A binder for this site on the Roadblock/LAMTOR2 domain-containing protein of Calditerrivibrio nitroreducens had to meet two kinds of chemistry at once. The largely helical surface mixed hydrocarbon and aromatic side chains, which favor being covered, with charged and polar groups, which give up water only at a cost.

Target sequence: MFNKTLENILNSVKGIRMVAIFDKDGFVVYNVGDENIADEISAEFSSLLKYLKKISVNLDINSINSFIFEGENRKMLFKKITDEYYVVVSMDVEAIIGKLRYVLDLMNEQIIKELL

Starting binder, a minibinder of 88 residues: SEEELEELNDQLNDLEDQAHYYLKKDDKDKLREIAKELVKVLAEYALALAGITHDPDKYEVDISESNGTKYLTIYIGGLAYTIDERVN

The predicted pose of the binder on its target:
């Protein structure tokens, strides 16, 4: 079950608060955890991707696979699953991002399969 | 099962706590010992979580430093598992 897959990610690393799937237009497709965080991201996500794509083309990066916001109070990881979908994870600053990256990579094909 | 995943995650958390401690002490011998135990648990974890089989004999360990932060990285199955010294 797809909700179970996202719940497994949510429970894999201490300090994860939200796991969500967004489409490229900024709509929340699935969410586990704190839905207020997902709503706040949804409002701005498509604009963020547009700006990042513009910069990436100019810098010859082309396609962005992932990016991280590390702030004083929170960390957030954005990872491209397909051209249409992103997984977004919000977590406490203490959370081990390196473990989260491993878990997301491990489950990448299962996430893709369940979105189709 | 959920019980199996929770038990494996507890084992990973314990080994991660040990890795944090020895990263701060810069004890490479202990870190390599911990990495060998991590690989065993990661093989079971990958199978239980995602149905993926890692070859437990094919891994690499990197102990590195970037911007003043030390890292233990295990490369296995084309993936990277990284622990740093900053987190408890």
């Amino acid at each position: 079950m797809f909700n179970k897959t996202l719940e497994n990610i949510l429970n894999s690393v201490k300090g994860i608060r939200m796991v969500a799937i967004f489409d490229k237009d900024g709509f929340v497709v699935y969410n586990v955890g704190d839905e207020n965080i997902a709503d706040e991201i949804s409002a701005e996500f498509s604009s963020l991707l547009k700006y990042l794509k513009k910069i990436s083309v100019n810098l010859d990066i082309n396609s962005i696979n992932s990016f991280i916001f590390e702030g004083e109070n929170r960390k957030m990881l954005f990872k491209k699953i397909t051209d249409e979908y992103y997984v977004v994870v919000s977590m406490d600053v203490e959370a081990i991002i390196g473990k989260l990256r491993y878990v997301l990579d491990l489950m990448n094909e299962q996430i893709i399969k369940e979105l189709l | 099962s959920e019980e199996e995943l929770e038990e494996l995650n507890d084992q990973l958390n314990d080994l991660e706590d040990q890795a944090h401690y020895y990263l701060k002490k810069d004890d490479k011998d202990k870190l390599r010992e911990i990495a060998k135990e991590l690989v065993k648990v990661l093989a079971e974890y990958a199978l239980a979580l995602a149905g993926i089989t890692h070859d437990p004999d094919k891994y690499e360990v990197d102990i590195s430093e970037s911007n003043g932060t030390k890292y233990l990285t295990i490369y296995i199955g084309g993936l990277a598992y990284t622990i740093d010294e900053r987190v408890n």

In the starting model, the binder's first helix lay along target Lys4, Lys14, Ile96 and Lys99, while its second helix and third strand covered target Tyr102 and Leu106. Every structure here was computed, and every effect on binding was predicted from those models rather than measured. Each mutant was compared with the parent sequence, meaning the best design up to that point.

## Mutant 1: position 45

The first mutation was Tyr45 to Asn, in the binder's second helix, where the tyrosine only grazed target Ser12, Tyr102 and Val103. Incorporating it was predicted to reduce affinity. Asparagine kept no steady contact, probably because it was too short and polar to stand in for a ring against this partly nonpolar patch.

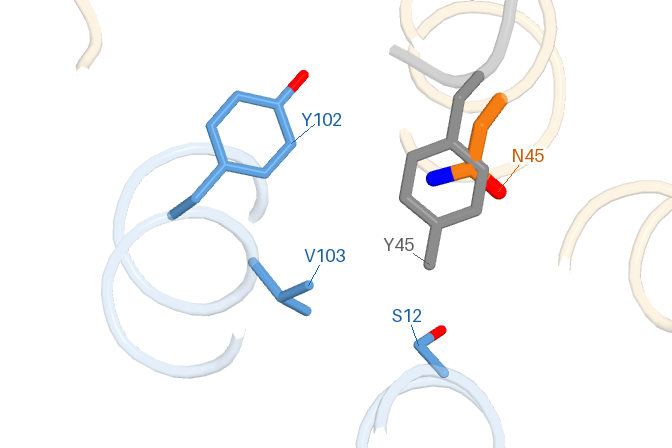
Tyr45 to Asn beside target Ser12, Tyr102 and Val103, with the old side chain gray, the new one orange and target residues blue. The close-ups each come from a single predicted structure, whose polar contacts are dashed; the discussion ignores those that don't recur across predictions.

## Mutant 2: position 19

The binder was changed by Ala19 to Ile, at a first-helix position with no steady target contact. No net effect on predicted binding followed. Isoleucine found no partner either, so its added hydrocarbon presumably covered nothing on the target.

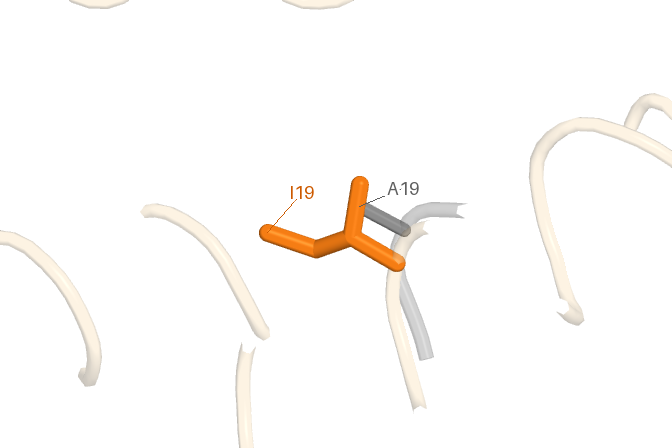
Ala19 to Ile, with no target residue near enough to draw.

## Mutant 3: position 86

Arg86 to Asn replaced a binder loop residue that formed a salt bridge with target Glu70. The modelled hold on the target became looser. Asparagine made no lasting contact, and lacking both the charge and the reach of arginine, it likely could not pair with the carboxylate.

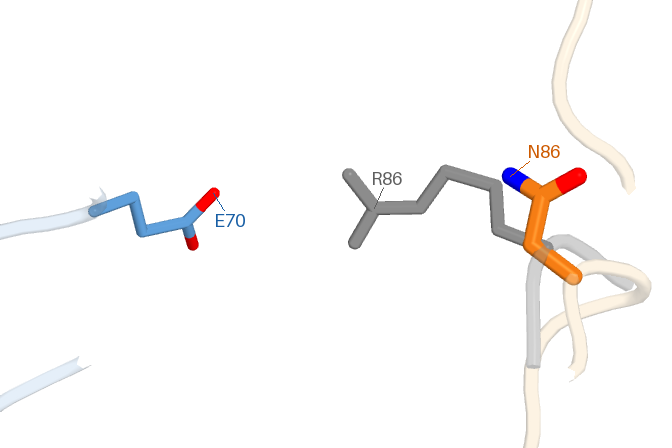
Arg86 to Asn, shown with target Glu70.

## Mutant 4: positions 45 and 58

Tyr45 to Trp came with Lys58 to Asn. The binder's tyrosine had brushed target Ser12, Tyr102 and Val103, while its loop lysine had no steady partner. The computed verdict was improved binding, and this mutant became the parent sequence.

Trp45 rested against all those target residues and Lys99 as well, and binder Leu49 gained contact with target Val103. Asn58 stayed clear of the target. The larger ring plausibly filled space that tyrosine had left open, although neither mutation was tested alone.

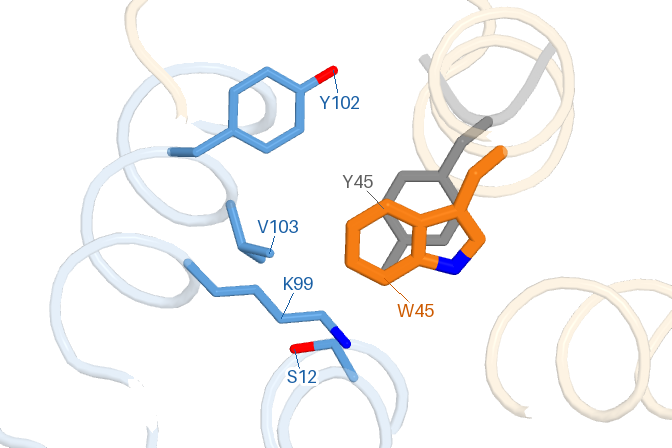
Tyr45 to Trp among target Ser12, Lys99, Tyr102 and Val103.

## Mutant 5: position 49

Leu49 to Met altered a second-helix residue of the binder that sat against target Asn8, Val103 and Met107. With this mutation, predicted binding weakened.

Methionine kept Asn8 and Met107 but traded Val103 for target Ile9. Binder Trp45 reached target Leu106, and binder Thr82 gained a backbone hydrogen bond with target Lys99. However, binder Asn9 lost its hydrogen bonds to target Asn11, Ser12 and Lys99, and binder Arg86 came near the like charge of target Lys75. Branched leucine may have seated the helix better than the more flexible methionine.

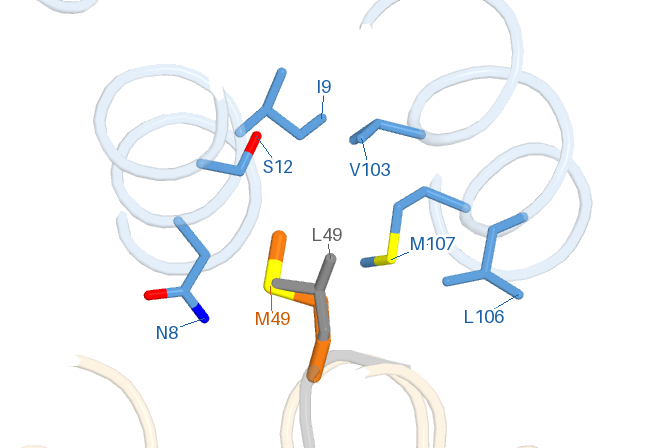
Leu49 to Met with target Asn8, Ile9, Val103 and Met107.

## Mutant 6: positions 16 and 80

Glu16 to Leu was paired with Ala80 to Thr. The binder's first-helix glutamate lay against target Ile96 and Lys99, forming a salt bridge with the lysine, and its third-strand alanine lightly touched target Gly98 and Tyr102. Predicted binding with the pair worsened greatly.

No reliable pose emerged. Leucine could not have kept the salt bridge, and branched threonine may have crowded the strand, but their effects could not be separated.

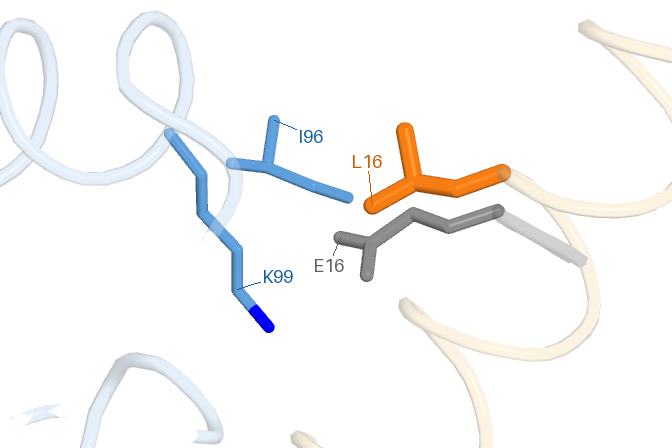
Glu16 to Leu beside target Ile96 and Lys99.

## Mutant 7: position 20

His20 to Gln replaced a ring in the binder's first helix that leaned on target Ile96. Incorporating it was predicted to boost affinity, and the mutant became the parent sequence.

Glutamine only skimmed Ile96. Binder Thr82 gained a backbone hydrogen bond with target Lys99, while binder Asn9 lost hydrogen bonds to target Ser12 and Lys99, and binder Asn13 lost its bond to Lys99. A small shift may have favored the strand, but the contacts did not clearly explain the gain, since the same Thr82 bond had appeared in mutant 5.

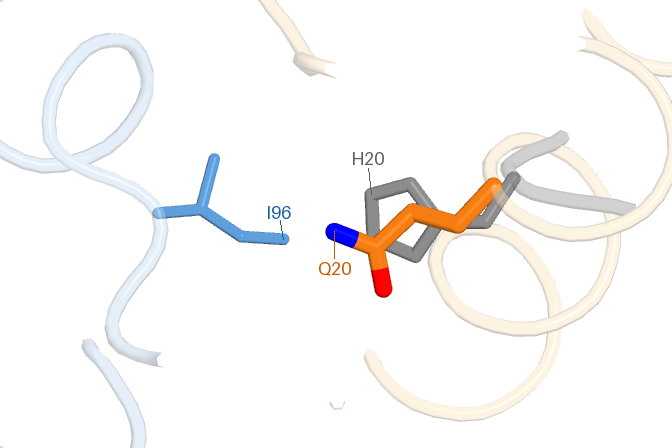
His20 to Gln next to target Ile96.

## Mutant 8: positions 6 and 80

The binder was changed by Glu6 to Lys and Ala80 to Ser. Glu6, in the first helix, had no steady partner, and Ala80 grazed target Gly98 and Tyr102. The computed result was no net effect on binding.

Lys6 remained unengaged, and Ser80 kept the same light touch. Binder Asn9 and Asn13 regained hydrogen bonds to target Lys99, which suggested that these bonds were worth little, perhaps because water served as well.

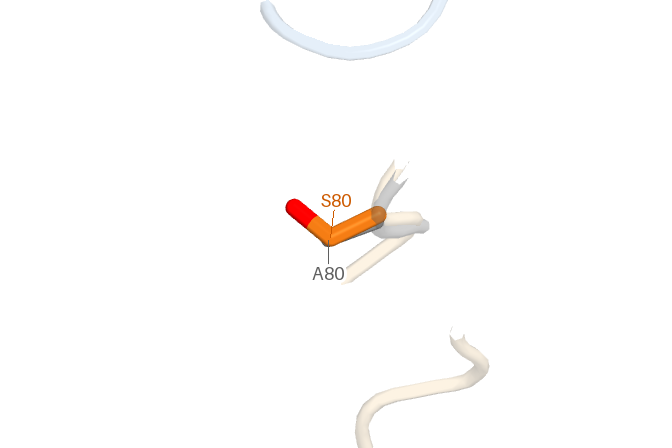
Ala80 to Ser, with no target residue within drawing range.

## Mutant 9: positions 43 and 57

Ala43 to Ser, in the binder's second helix, accompanied Asp57 to Asn, in a loop. Neither original residue had a steady target contact. The predicted hold was neither tighter nor looser. The replacements also stayed off the target, which probably explained why an added hydroxyl and a lost charge were tolerated.

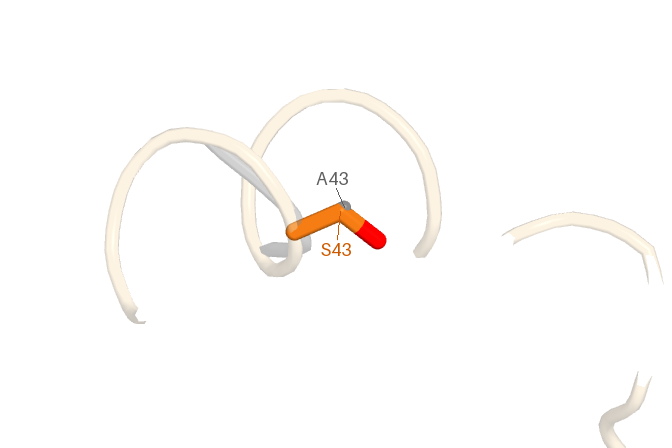
Ala43 to Ser, with no target residue close enough to show.

## Mutant 10: positions 2 and 42

Glu2 to Asp was combined with Leu42 to Phe. The binder's first-helix glutamate formed a salt bridge with target Lys4, and its second-helix leucine rested on target Tyr102. The verdict was much worse predicted binding.

The model could not place the binder with confidence. Phenylalanine may have been too bulky beside Tyr102, or the shorter aspartate may have fallen short of Lys4, and both could have contributed.

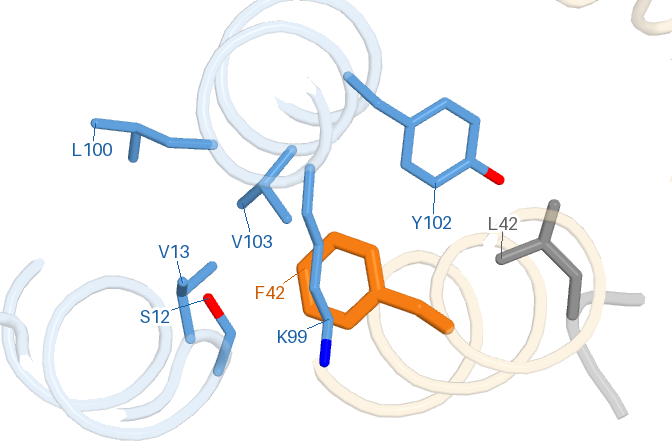
Leu42 to Phe, laid onto the parent's pose near target Ser12, Lys99, Tyr102 and Val103.

## Mutant 11: position 80

Ala80 to Leu enlarged the binder's strand residue that just reached target Gly98 and Tyr102. With this mutation, predicted binding weakened sharply, and no dependable pose remained. Because serine had been accommodated here, size was the likelier problem. A light contact evidently need not mean spare room, and leucine may have pushed the strand away from the target.

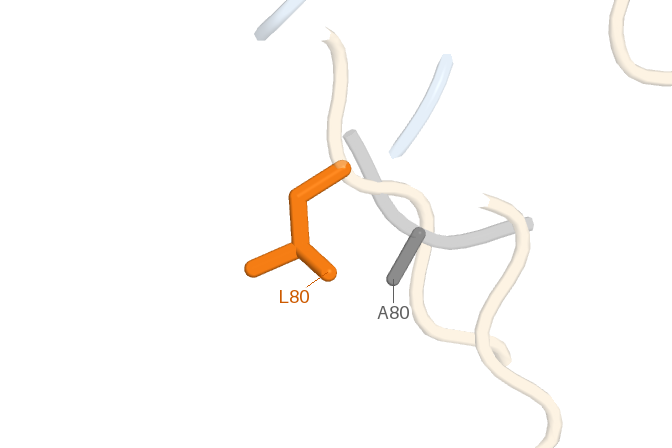
Ala80 to Leu, laid onto the parent's pose, with no target residue near enough to draw.

## Mutant 12: positions 42 and 45

Leu42 to Trp and Trp45 to Ser moved the large ring along the binder's second helix. Leu42 had contacted target Tyr102, and Trp45 had covered target Ser12, Lys99, Tyr102 and Val103. Computed binding with these mutations worsened severely.

The binder had no trustworthy placement. Serine probably left the patch uncovered, and tryptophan may not have fitted at 42, though the pairing hid which mattered more.

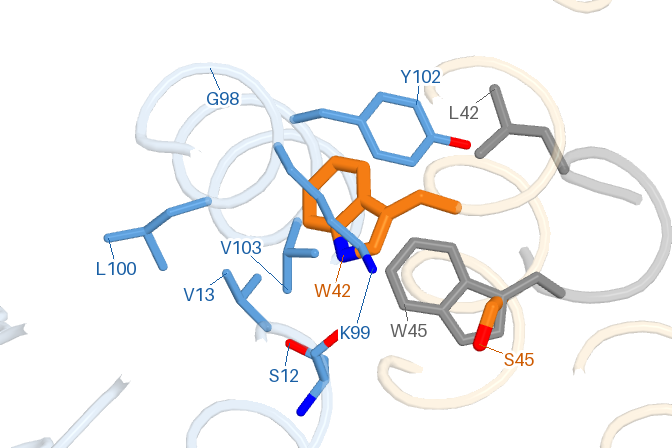
Leu42 to Trp and Trp45 to Ser, laid onto the parent's pose near target Ser12, Lys99, Tyr102 and Val103.

## Mutant 13: position 82

Thr82 to Asp changed a third-strand residue of the binder whose backbone was hydrogen-bonded to that of target Lys99. Incorporating it was predicted to reduce affinity greatly, and the pose became uncertain. Even a backbone contact can depend on the side chain. Threonine favors an extended strand, whereas aspartate suits one poorly and is costly to bury, so the strand may have lost its fit.

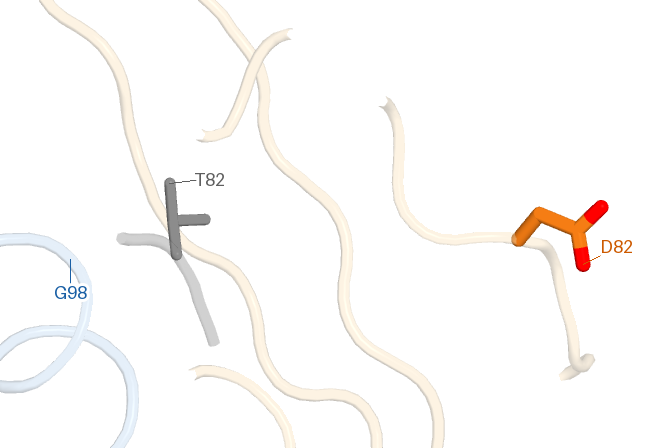
Thr82 to Asp, laid onto the parent's pose beside target Gly98.

## Mutant 14: position 80

The binder was changed by Ala80 to Ser alone, where alanine had brushed target Gly98 and Tyr102. No net effect on modelled binding followed. Serine kept those faint contacts, supporting the inference that this position accepted a small side chain, polar or not.

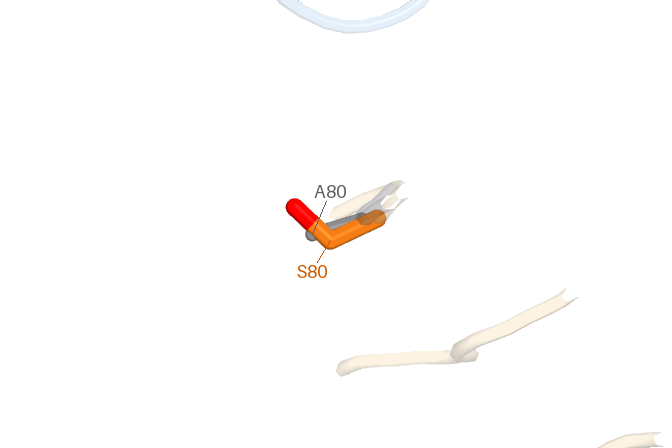
Ala80 to Ser, with no target residue close enough to draw.

## Mutant 15: positions 2 and 49

Glu2 to Gln came with Leu49 to Lys. Binder Glu2 had paired with target Lys4, and binder Leu49 had nestled against target Asn8, Val103 and Met107. The predicted hold became far looser.

No convincing pose was found. Glutamine removed the charge needed for the salt bridge, and lysine brought a charge to a largely nonpolar patch. Either could have been responsible.

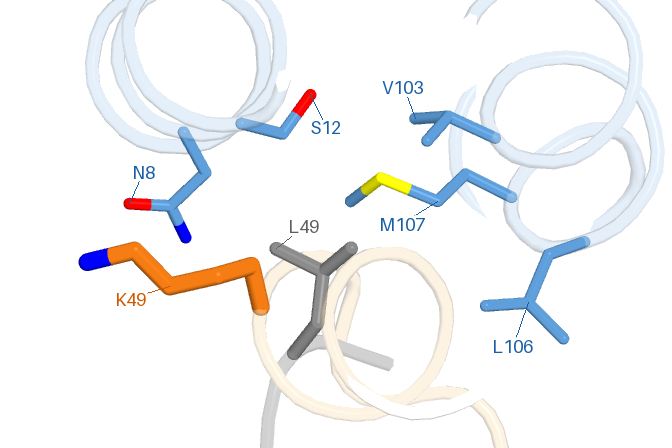
Leu49 to Lys, laid onto the parent's pose near target Asn8, Val103 and Met107.

## Mutant 16: position 60

Glu60 to Asp shortened a residue in the binder's first strand that had no steady target contact. The computed verdict was steady binding. Aspartate kept the charge and likewise made no contact, so the interface was probably undisturbed.

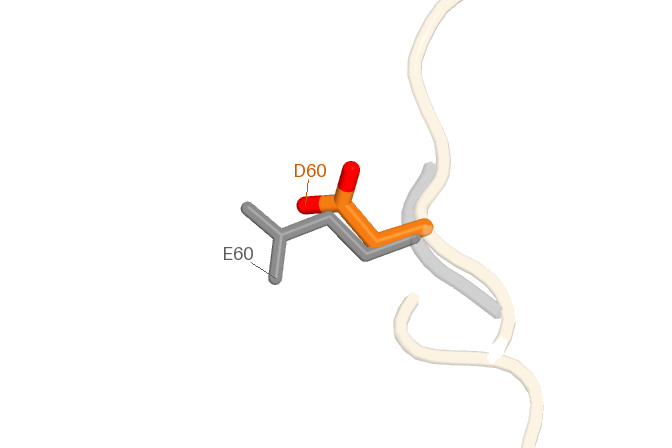
Glu60 to Asp, with no target residue near enough to show.

## Mutant 17: positions 45 and 82

Trp45 to Gln was joined by Thr82 to Leu. The binder's tryptophan had spanned target Ser12, Lys99, Tyr102 and Val103, and its threonine had shared a backbone hydrogen bond with Lys99. With both mutations, predicted binding weakened drastically.

The model gave no secure pose. Losing the ring was a plausible cause, in keeping with mutant 1, but leucine may also have upset the strand.

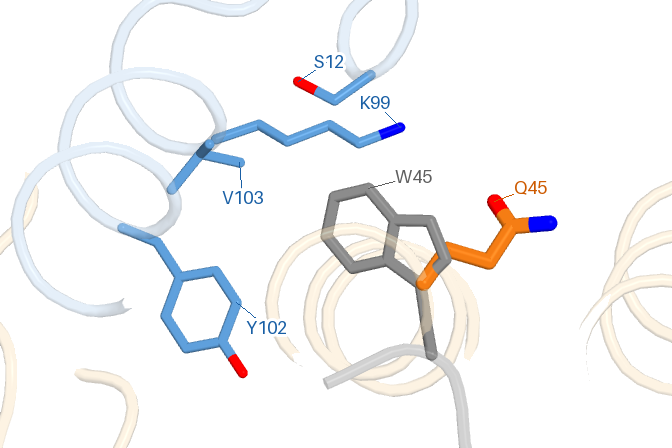
Trp45 to Gln, laid onto the parent's pose among target Ser12, Lys99, Tyr102 and Val103.

## Mutant 18: position 37

Glu37 to Lys reversed a charge in the binder's second helix, at a position without a steady target partner. Predicted binding with this mutation held. Lysine found no partner either, so the charge here seemed to matter little to the target.

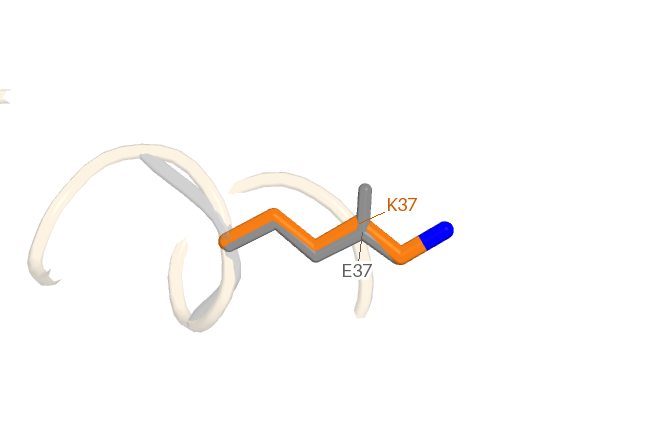
Glu37 to Lys, with no target residue within drawing range.

## What the predictions favored

The best design was mutant 7, which carried Tyr45 to Trp, Lys58 to Asn and His20 to Gln. Its modelled interface was confident, and its predicted binding was far better than that of the starting binder.

Final sequence: SEEELEELNDQLNDLEDQAQYYLKKDDKDKLREIAKELVKVLAEWALALAGITHDPDNYEVDISESNGTKYLTIYIGGLAYTIDERVN

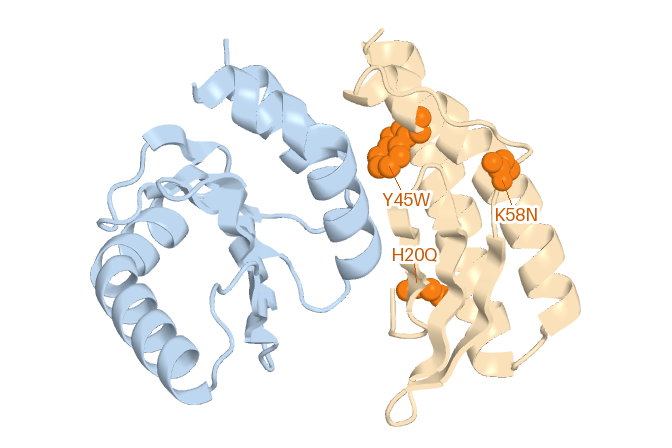
The whole final complex, with the target pale blue, the binder pale orange and the side chains that differ from the start as orange spheres.

The predictions favored close nonpolar cover over target Tyr102, Val103, Leu106 and Met107. On the binder, that meant a large aromatic ring at 45 and leucine at 49, with Leu42 retained beside them. Binder Ala46, Ala50, Ile52, Leu79 and Tyr81 completed the cover, and His54 hydrogen-bonded to target Tyr102, though none of these was varied.

The binder's third strand fared best with alanine or serine at 80 and threonine at 82. Its Glu2 and Glu16 paired with target Lys4 and Lys99, but were only mutated alongside other residues. Glutamine was preferred to histidine at 20, and arginine to asparagine at 86, although the Arg86 salt bridge was not among the final contacts.

The predictions argued against small polar residues at 45, methionine at 49, bulk at 80 and aspartate at 82. Less certainly, they also disfavored rings at 42 and a charge at 49. Mutations confined to positions away from the target brought no predicted gain.